Biochemist: The target is the MmyB-like transcription regulator ligand binding domain-containing protein from Nocardia.

Target sequence: MPHTAMVSQSGLRVPTTRSIGEEPRGAELSVLQGFPYPAAYRTPATCDVVATNTAFAEMFPGLEPGTNLLTWMLLDPMARCVLVEWEVEAQLLVQRFRKSVPQAESGRIEEILTLCRRAPDWDRLWGEEIRVPDTAQRLLLVRDAETGLERAMYAHTFGFEAPPRPWLLYTLVPAT

Starting nanobody, numbered sequentially: EVQLVESGGGLVQAGGSLRLSCVASGITVSKHVMAWYRQPPGNERDWVATIFRDFTDYADSVKGRFTVSRDNAKNTLYLQMNSLEPEDTATYYCWDATKRIWGQGTLVTVSS

A model of the two together, with the target as the first chain:
Amino acid sequence: MPHTAMVSQSGLRVPTTRSIGEEPRGAELSVLQGFPYPAAYRTPATCDVVATNTAFAEMFPGLEPGTNLLTWMLLDPMARCVLVEWEVEAQLLVQRFRKSVPQAESGRIEEILTLCRRAPDWDRLWGEEIRVPDTAQRLLLVRDAETGLERAMYAHTFGFEAPPRPWLLYTLVPAT
Amino acid sequence: EVQLVESGGGLVQAGGSLRLSCVASGITVSKHVMAWYRQPPGNERDWVATIFRDFTDYADSVKGRFTVSRDNAKNTLYLQMNSLEPEDTATYYCWDATKRIWGQGTLVTVSS
């Protein structure tokens, strides 16, 4: 999104300040930075990126703290290149957000969708529905942005029990 | 320092063709995800095409008319635009999605 004077990097960034919730603290950042796999803290419903480790940032260029997974998926050309099965991943994520719209009492879901309506695939993805297997053990095929090598990963999420946090640890673990 | 410099824009009649170039320095175009965007007058910047290794993809509005390519020896990205329509009028930008860097843009005007 261009602006008149102070253009952000891609113009695709969704403001994520107070609406993300609490910021990770020192120990929580240390856990993330020391995690042995690509990992991020993200909000559970809106999928806003709160923090990332180095491996995650390298695997998903453009998915930085303060950005959003849906806007990245649909508007950042990197998404199509790093997600081998981009069509499936995009469709699943759009379907998830579509289910959230009737229940969106904050403005955050609508802010995200307003940007995503700019995507060339928006009408197709929003208006179509694909049937995919239960994703409980589904493989995520990721392509390295510099080498092109593909890896199969399982996505895992972990909540924070004590103290509870408004964000999850999202990580990708090699399938082998 | 990374730089992307677009050229090749200009005035062209509807139905005509134009080739845009984006010369890169400080990066290797063949190793990065590269894209073209365009910004029509008074509108937002819209994605046009992406190239990464053997993968290419296009916005629906340009499929079959536009072709993205590169010349690795010249470290240059191209956008061949055929069957141009007045709605293709925009400033066209080269984008390195891997490094998150924009070029300066080149104006294309398609007259009817």

Structural biologist: Every structure and binding outcome here is predicted, not measured.

Biochemist: The first round is V33I, in the nanobody's CDR1. What happens?

Structural biologist: It is a predicted loss. V33 rests against the target's helical M78 and C81, and with isoleucine the model finds no reliable pose. Even one extra carbon may crowd this spot.

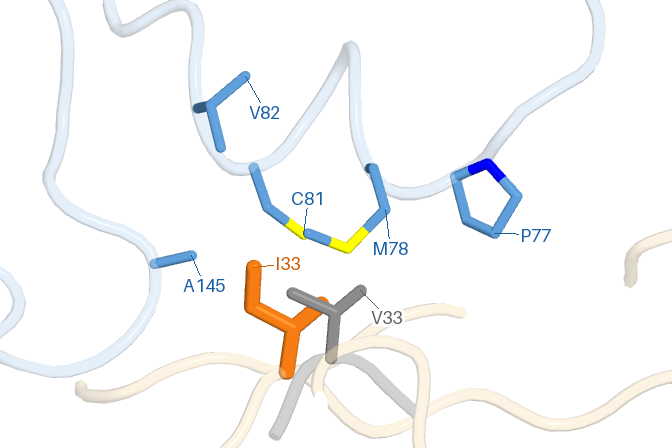
V33I near target P77, M78 and C81, with the old side chain gray, the new one orange and target residues blue. These views use one predicted model apiece and draw its polar contacts as dashes; the text goes by what most predictions agree on, which may be fewer bonds.

Biochemist: What about K31E in CDR1 with D57L in CDR2?

Structural biologist: The pair is computed to be unfavorable. K31 only grazes target A145 and E146, while D57 forms a salt bridge with target R80. The mutant's placement is uncertain. Repulsion from E146 or the missing bridge could be responsible.

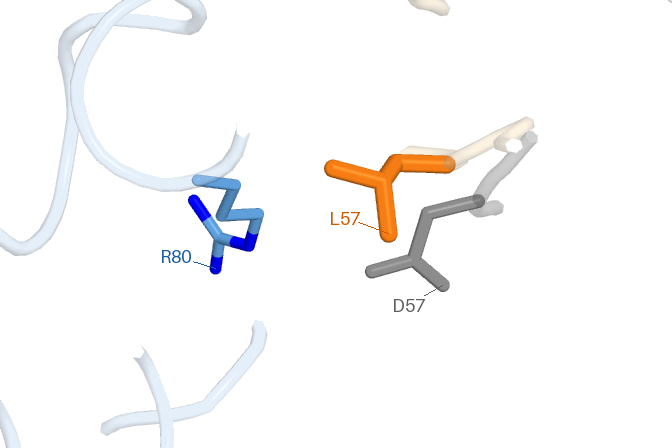
D57L beside target R80.

Biochemist: And F52D, in CDR2?

Structural biologist: A predicted loss. The F52 ring packs against target C81, R143, A145 and G148. Aspartate gives no dependable complex, probably because a short, charged group cannot replace that broad surface.

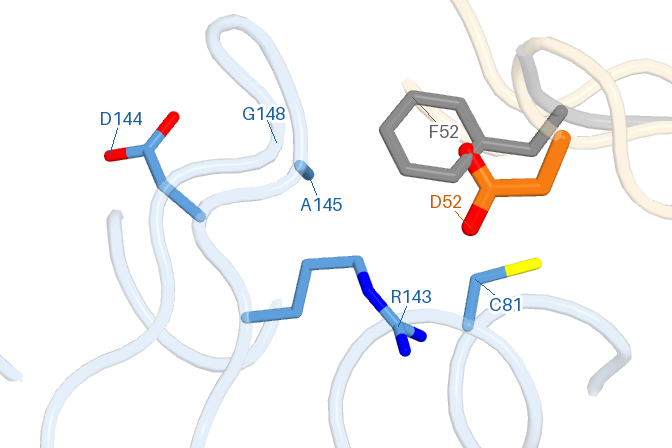
F52D, overlaid on the parent's pose, near target C81, R143 and A145.

Biochemist: How does F52N fare?

Structural biologist: It too is computed to be unfavorable. Neutral asparagine leaves the docking unresolved, so charge alone seems not to explain the aspartate result. Both lack the ring that spans target C81 and R143.

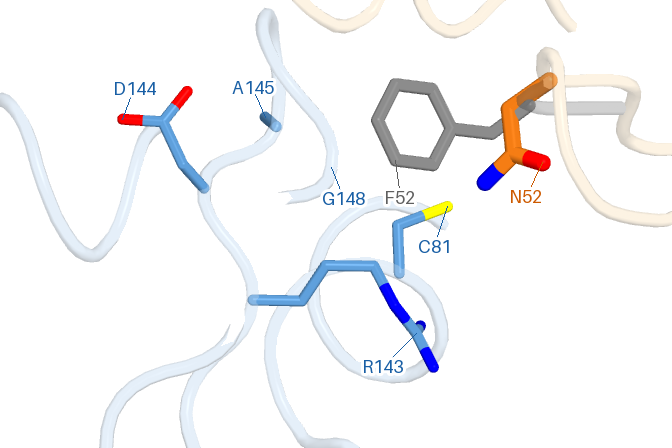
F52N near target C81, R143 and A145.

Biochemist: What comes of T50D with F52I, both in CDR2?

Structural biologist: Together they bring a predicted loss, with no trustworthy pose. T50 lies against target P77, a nonpolar partner ill-suited to a carboxylate, and position 52 again loses its ring. Either change could matter.

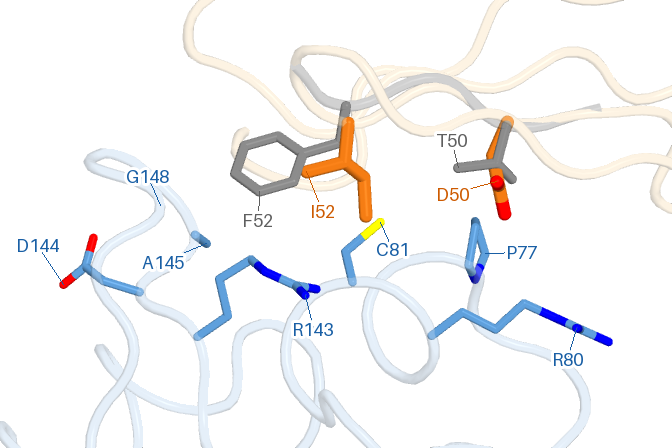
T50D and F52I, overlaid on the parent's pose, near target P77, C81 and R143.

Biochemist: What does V33W do?

Structural biologist: Tryptophan is computed to be unfavorable. Valine's packing on target M78 and C81 gives way to an uncertain arrangement, plausibly because the indole is too bulky.

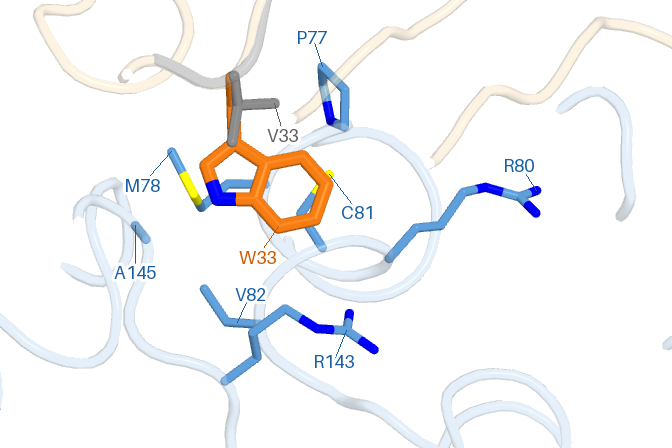
V33W, overlaid on the parent's pose, near target M78 and C81.

Biochemist: And W95I with R100S, in CDR3?

Structural biologist: That round is a predicted loss. W95 packs against target S10 and P77, and R100 forms a salt bridge with target D76. The mutant, lacking both ring and charge, cannot be placed reliably, and their effects can't be separated.

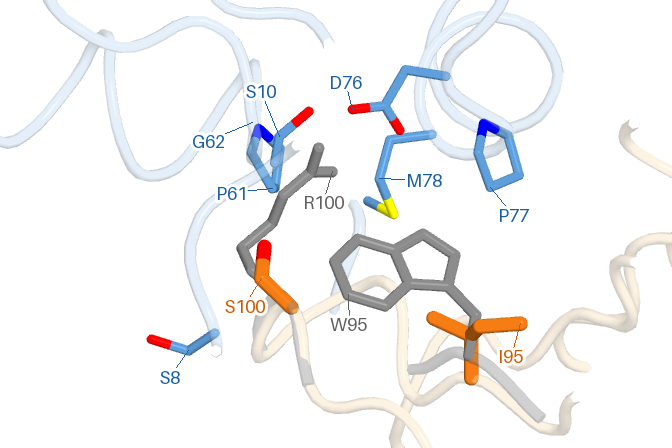
W95I and R100S near target S10, D76 and P77.

Biochemist: How about V33L with A35V, in CDR1?

Structural biologist: This combination is computed to be unfavorable and yields no clear pose. A35 touches target P77, next to V33's partner M78. Both side chains grow, perhaps leaving too little room for the target helix.

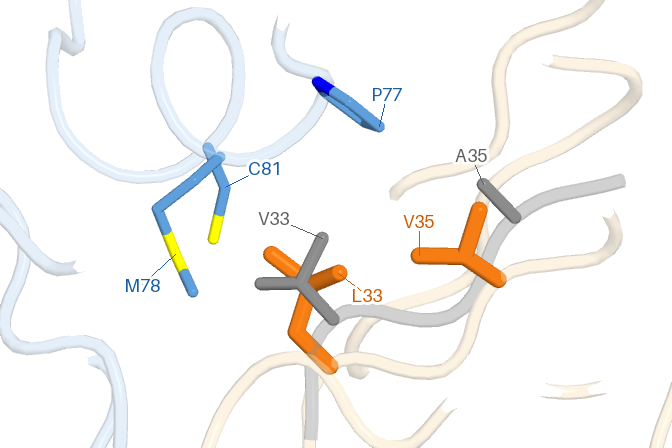
V33L and A35V near target P77, M78 and C81.

Biochemist: What about K31H with F55M, the latter in CDR2?

Structural biologist: They give a predicted gain, and both enter the parent sequence. H31 skims target A145 and E146, as lysine does. Position 55 switches from packing on target R80 and C81 to packing on R143. Flexible methionine may suit that arginine's long stem, though neither mutation can take sole credit.

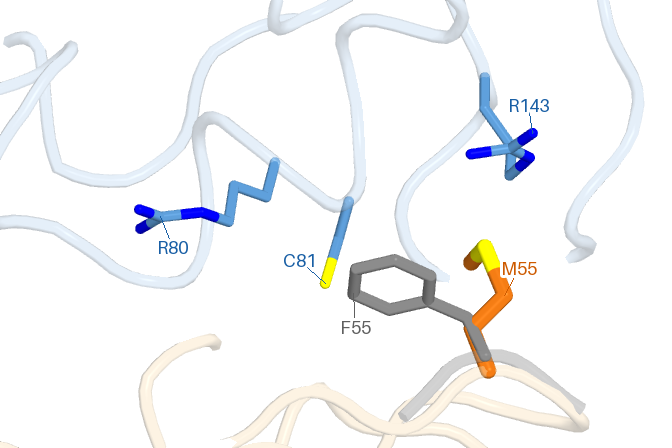
F55M near target R80, C81 and R143.

Biochemist: On that parent, what does F52L do?

Structural biologist: It causes a large predicted loss. F52 here contacts target C81, R143 and A145, whereas leucine leaves the binding mode in doubt. Hydrophobicity alone is apparently insufficient.

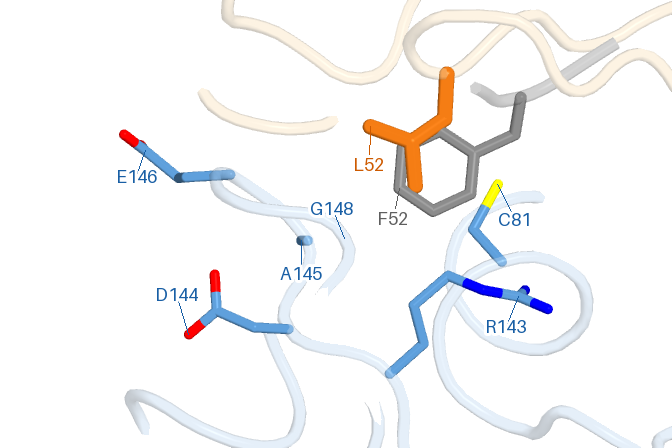
F52L near target C81, R143 and A145.

Biochemist: And R100E?

Structural biologist: The reversal is computed to be strongly unfavorable, with no credible pose. R100 packs against target G62 and pairs with D76, both in loops. Glutamate would presumably repel that aspartate.

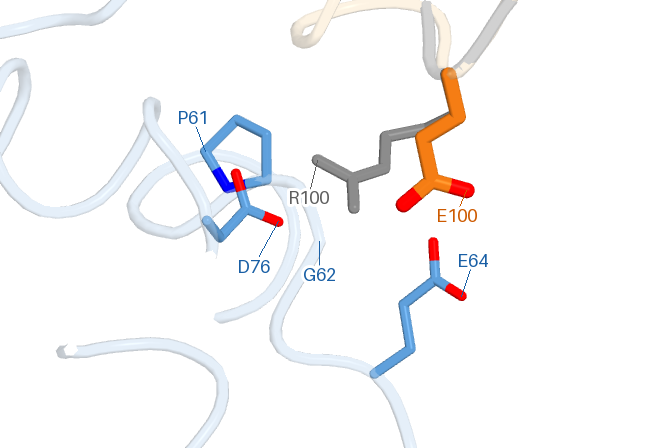
R100E, overlaid on the parent's pose, near target G62, E64 and D76.

Biochemist: What happens with D57T?

Structural biologist: The prediction is essentially unchanged, and the parent keeps D57. Threonine packs against target R80 in place of the salt bridge, while nanobody T98 picks up contact with target E146. The bridge therefore looks replaceable.

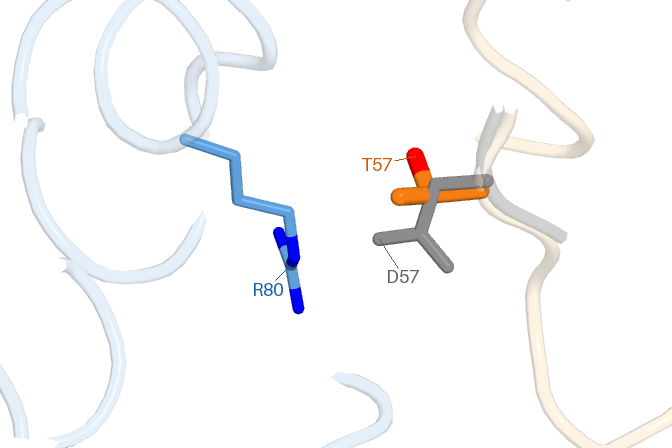
D57T beside target R80.

Biochemist: How does R100K compare with the parent?

Structural biologist: It is a large predicted loss. Lysine keeps the charge, yet arginine's contacts with target G62 and D76 give way to an unreliable pose. The guanidinium group's reach and hydrogen-bonding geometry probably matter.

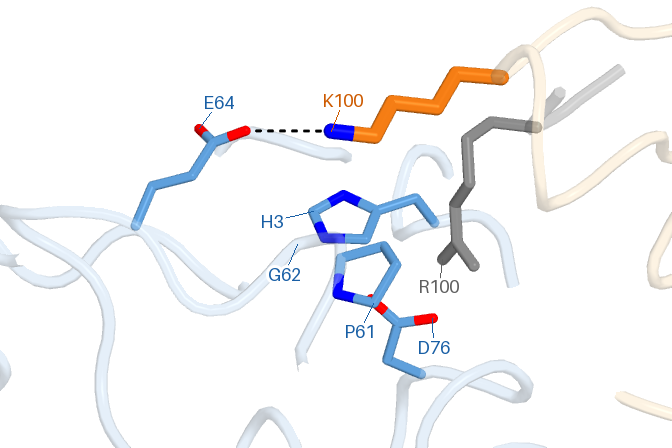
R100K near target G62, E64 and D76.

Biochemist: What about R53L, in CDR2?

Structural biologist: It is computed to be favorable and joins the parent sequence. R53 hydrogen-bonds to the backbone of target E146 and T147 and packs on T147, while leucine merely brushes G148. The pose shifts: nanobody K99 gains a salt bridge with E146, and framework W47 leaves target P120. The benefit may come from that repositioning.

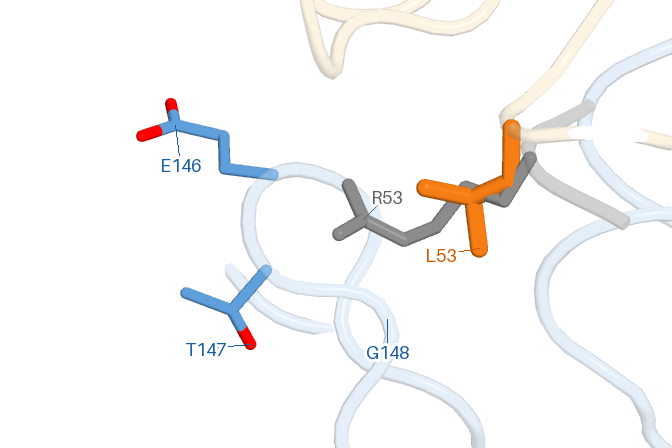
R53L near target E146, T147 and G148.

Biochemist: And F52I alone, on this parent?

Structural biologist: The predicted loss is large. Phenylalanine still meets target C81, R143 and A145, but isoleucine gives no convincing complex. Like leucine, it probably cannot mimic a flat ring.

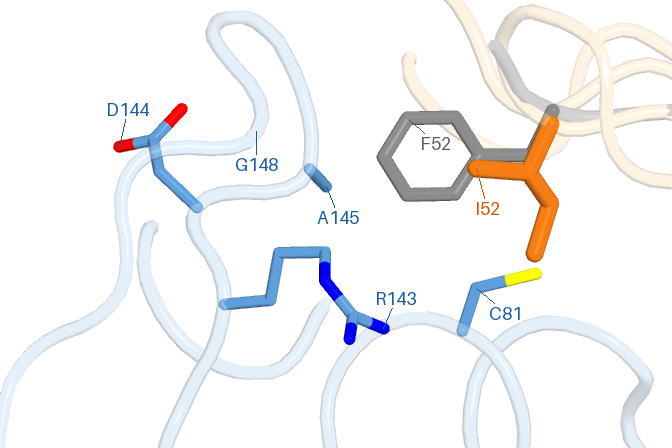
F52I, overlaid on the parent's pose, near target C81, R143 and A145.

Biochemist: What does V33Y bring?

Structural biologist: Tyrosine is computed to be highly unfavorable, and the pose becomes uncertain. Every replacement tried here is larger than valine, suggesting tight space against target M78 and C81.

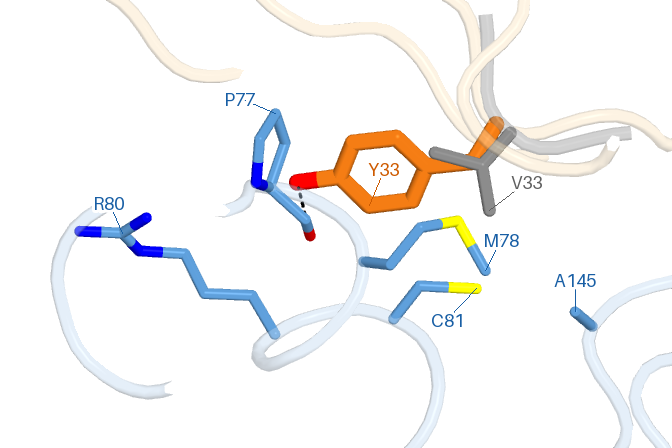
V33Y near target M78 and C81.

Biochemist: And T98N, in CDR3?

Structural biologist: It delivers a large predicted gain and is kept. Asparagine retains threonine's hydrogen bond to the backbone of target A145 but drops its packing on A145 and E146. Nanobody F52 gains contact with E146, while K99 loses its salt bridge there. The amide may fit this loop better, but the contacts don't explain so large an effect.

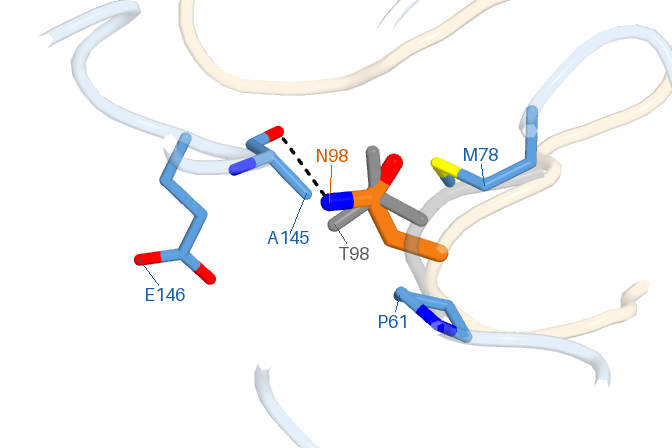
T98N near target A145 and E146.

Biochemist: Which design is best overall?

Structural biologist: The one carrying K31H, R53L, F55M and T98N, a large predicted gain over the start, with a confidently modelled interface.

Its sequence: EVQLVESGGGLVQAGGSLRLSCVASGITVSHHVMAWYRQPPGNERDWVATIFLDMTDYADSVKGRFTVSRDNAKNTLYLQMNSLEPEDTATYYCWDANKRIWGQGTLVTVSS

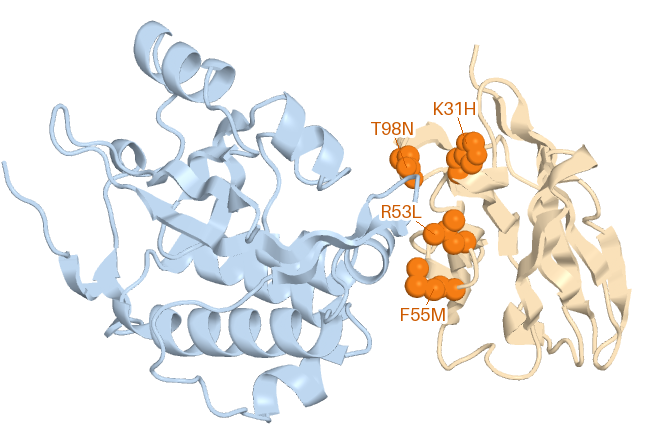
The whole final complex, target pale blue and nanobody pale orange, with side chains that differ from the start as orange spheres.

Biochemist: So what does this target want from a binder?

Structural biologist: The predictions favor compact valine at nanobody position 33 against target M78 and C81, phenylalanine at 52 between the C81 helix and the R143–G148 stretch, and arginine at 100 for target D76. They also favor asparagine at 98, bonding to the target's A145 backbone, leucine over arginine at 53, and methionine at 55 against target R143, though that is tested only alongside H31.

Nanobody W47 and T50 cover target P77, and E44 pairs with target R118, but none is tested alone. Position 57, facing target R80, accepts aspartate or threonine. The predictions argue against enlarging 33, removing the ring at 52, or replacing arginine at 100, even with lysine.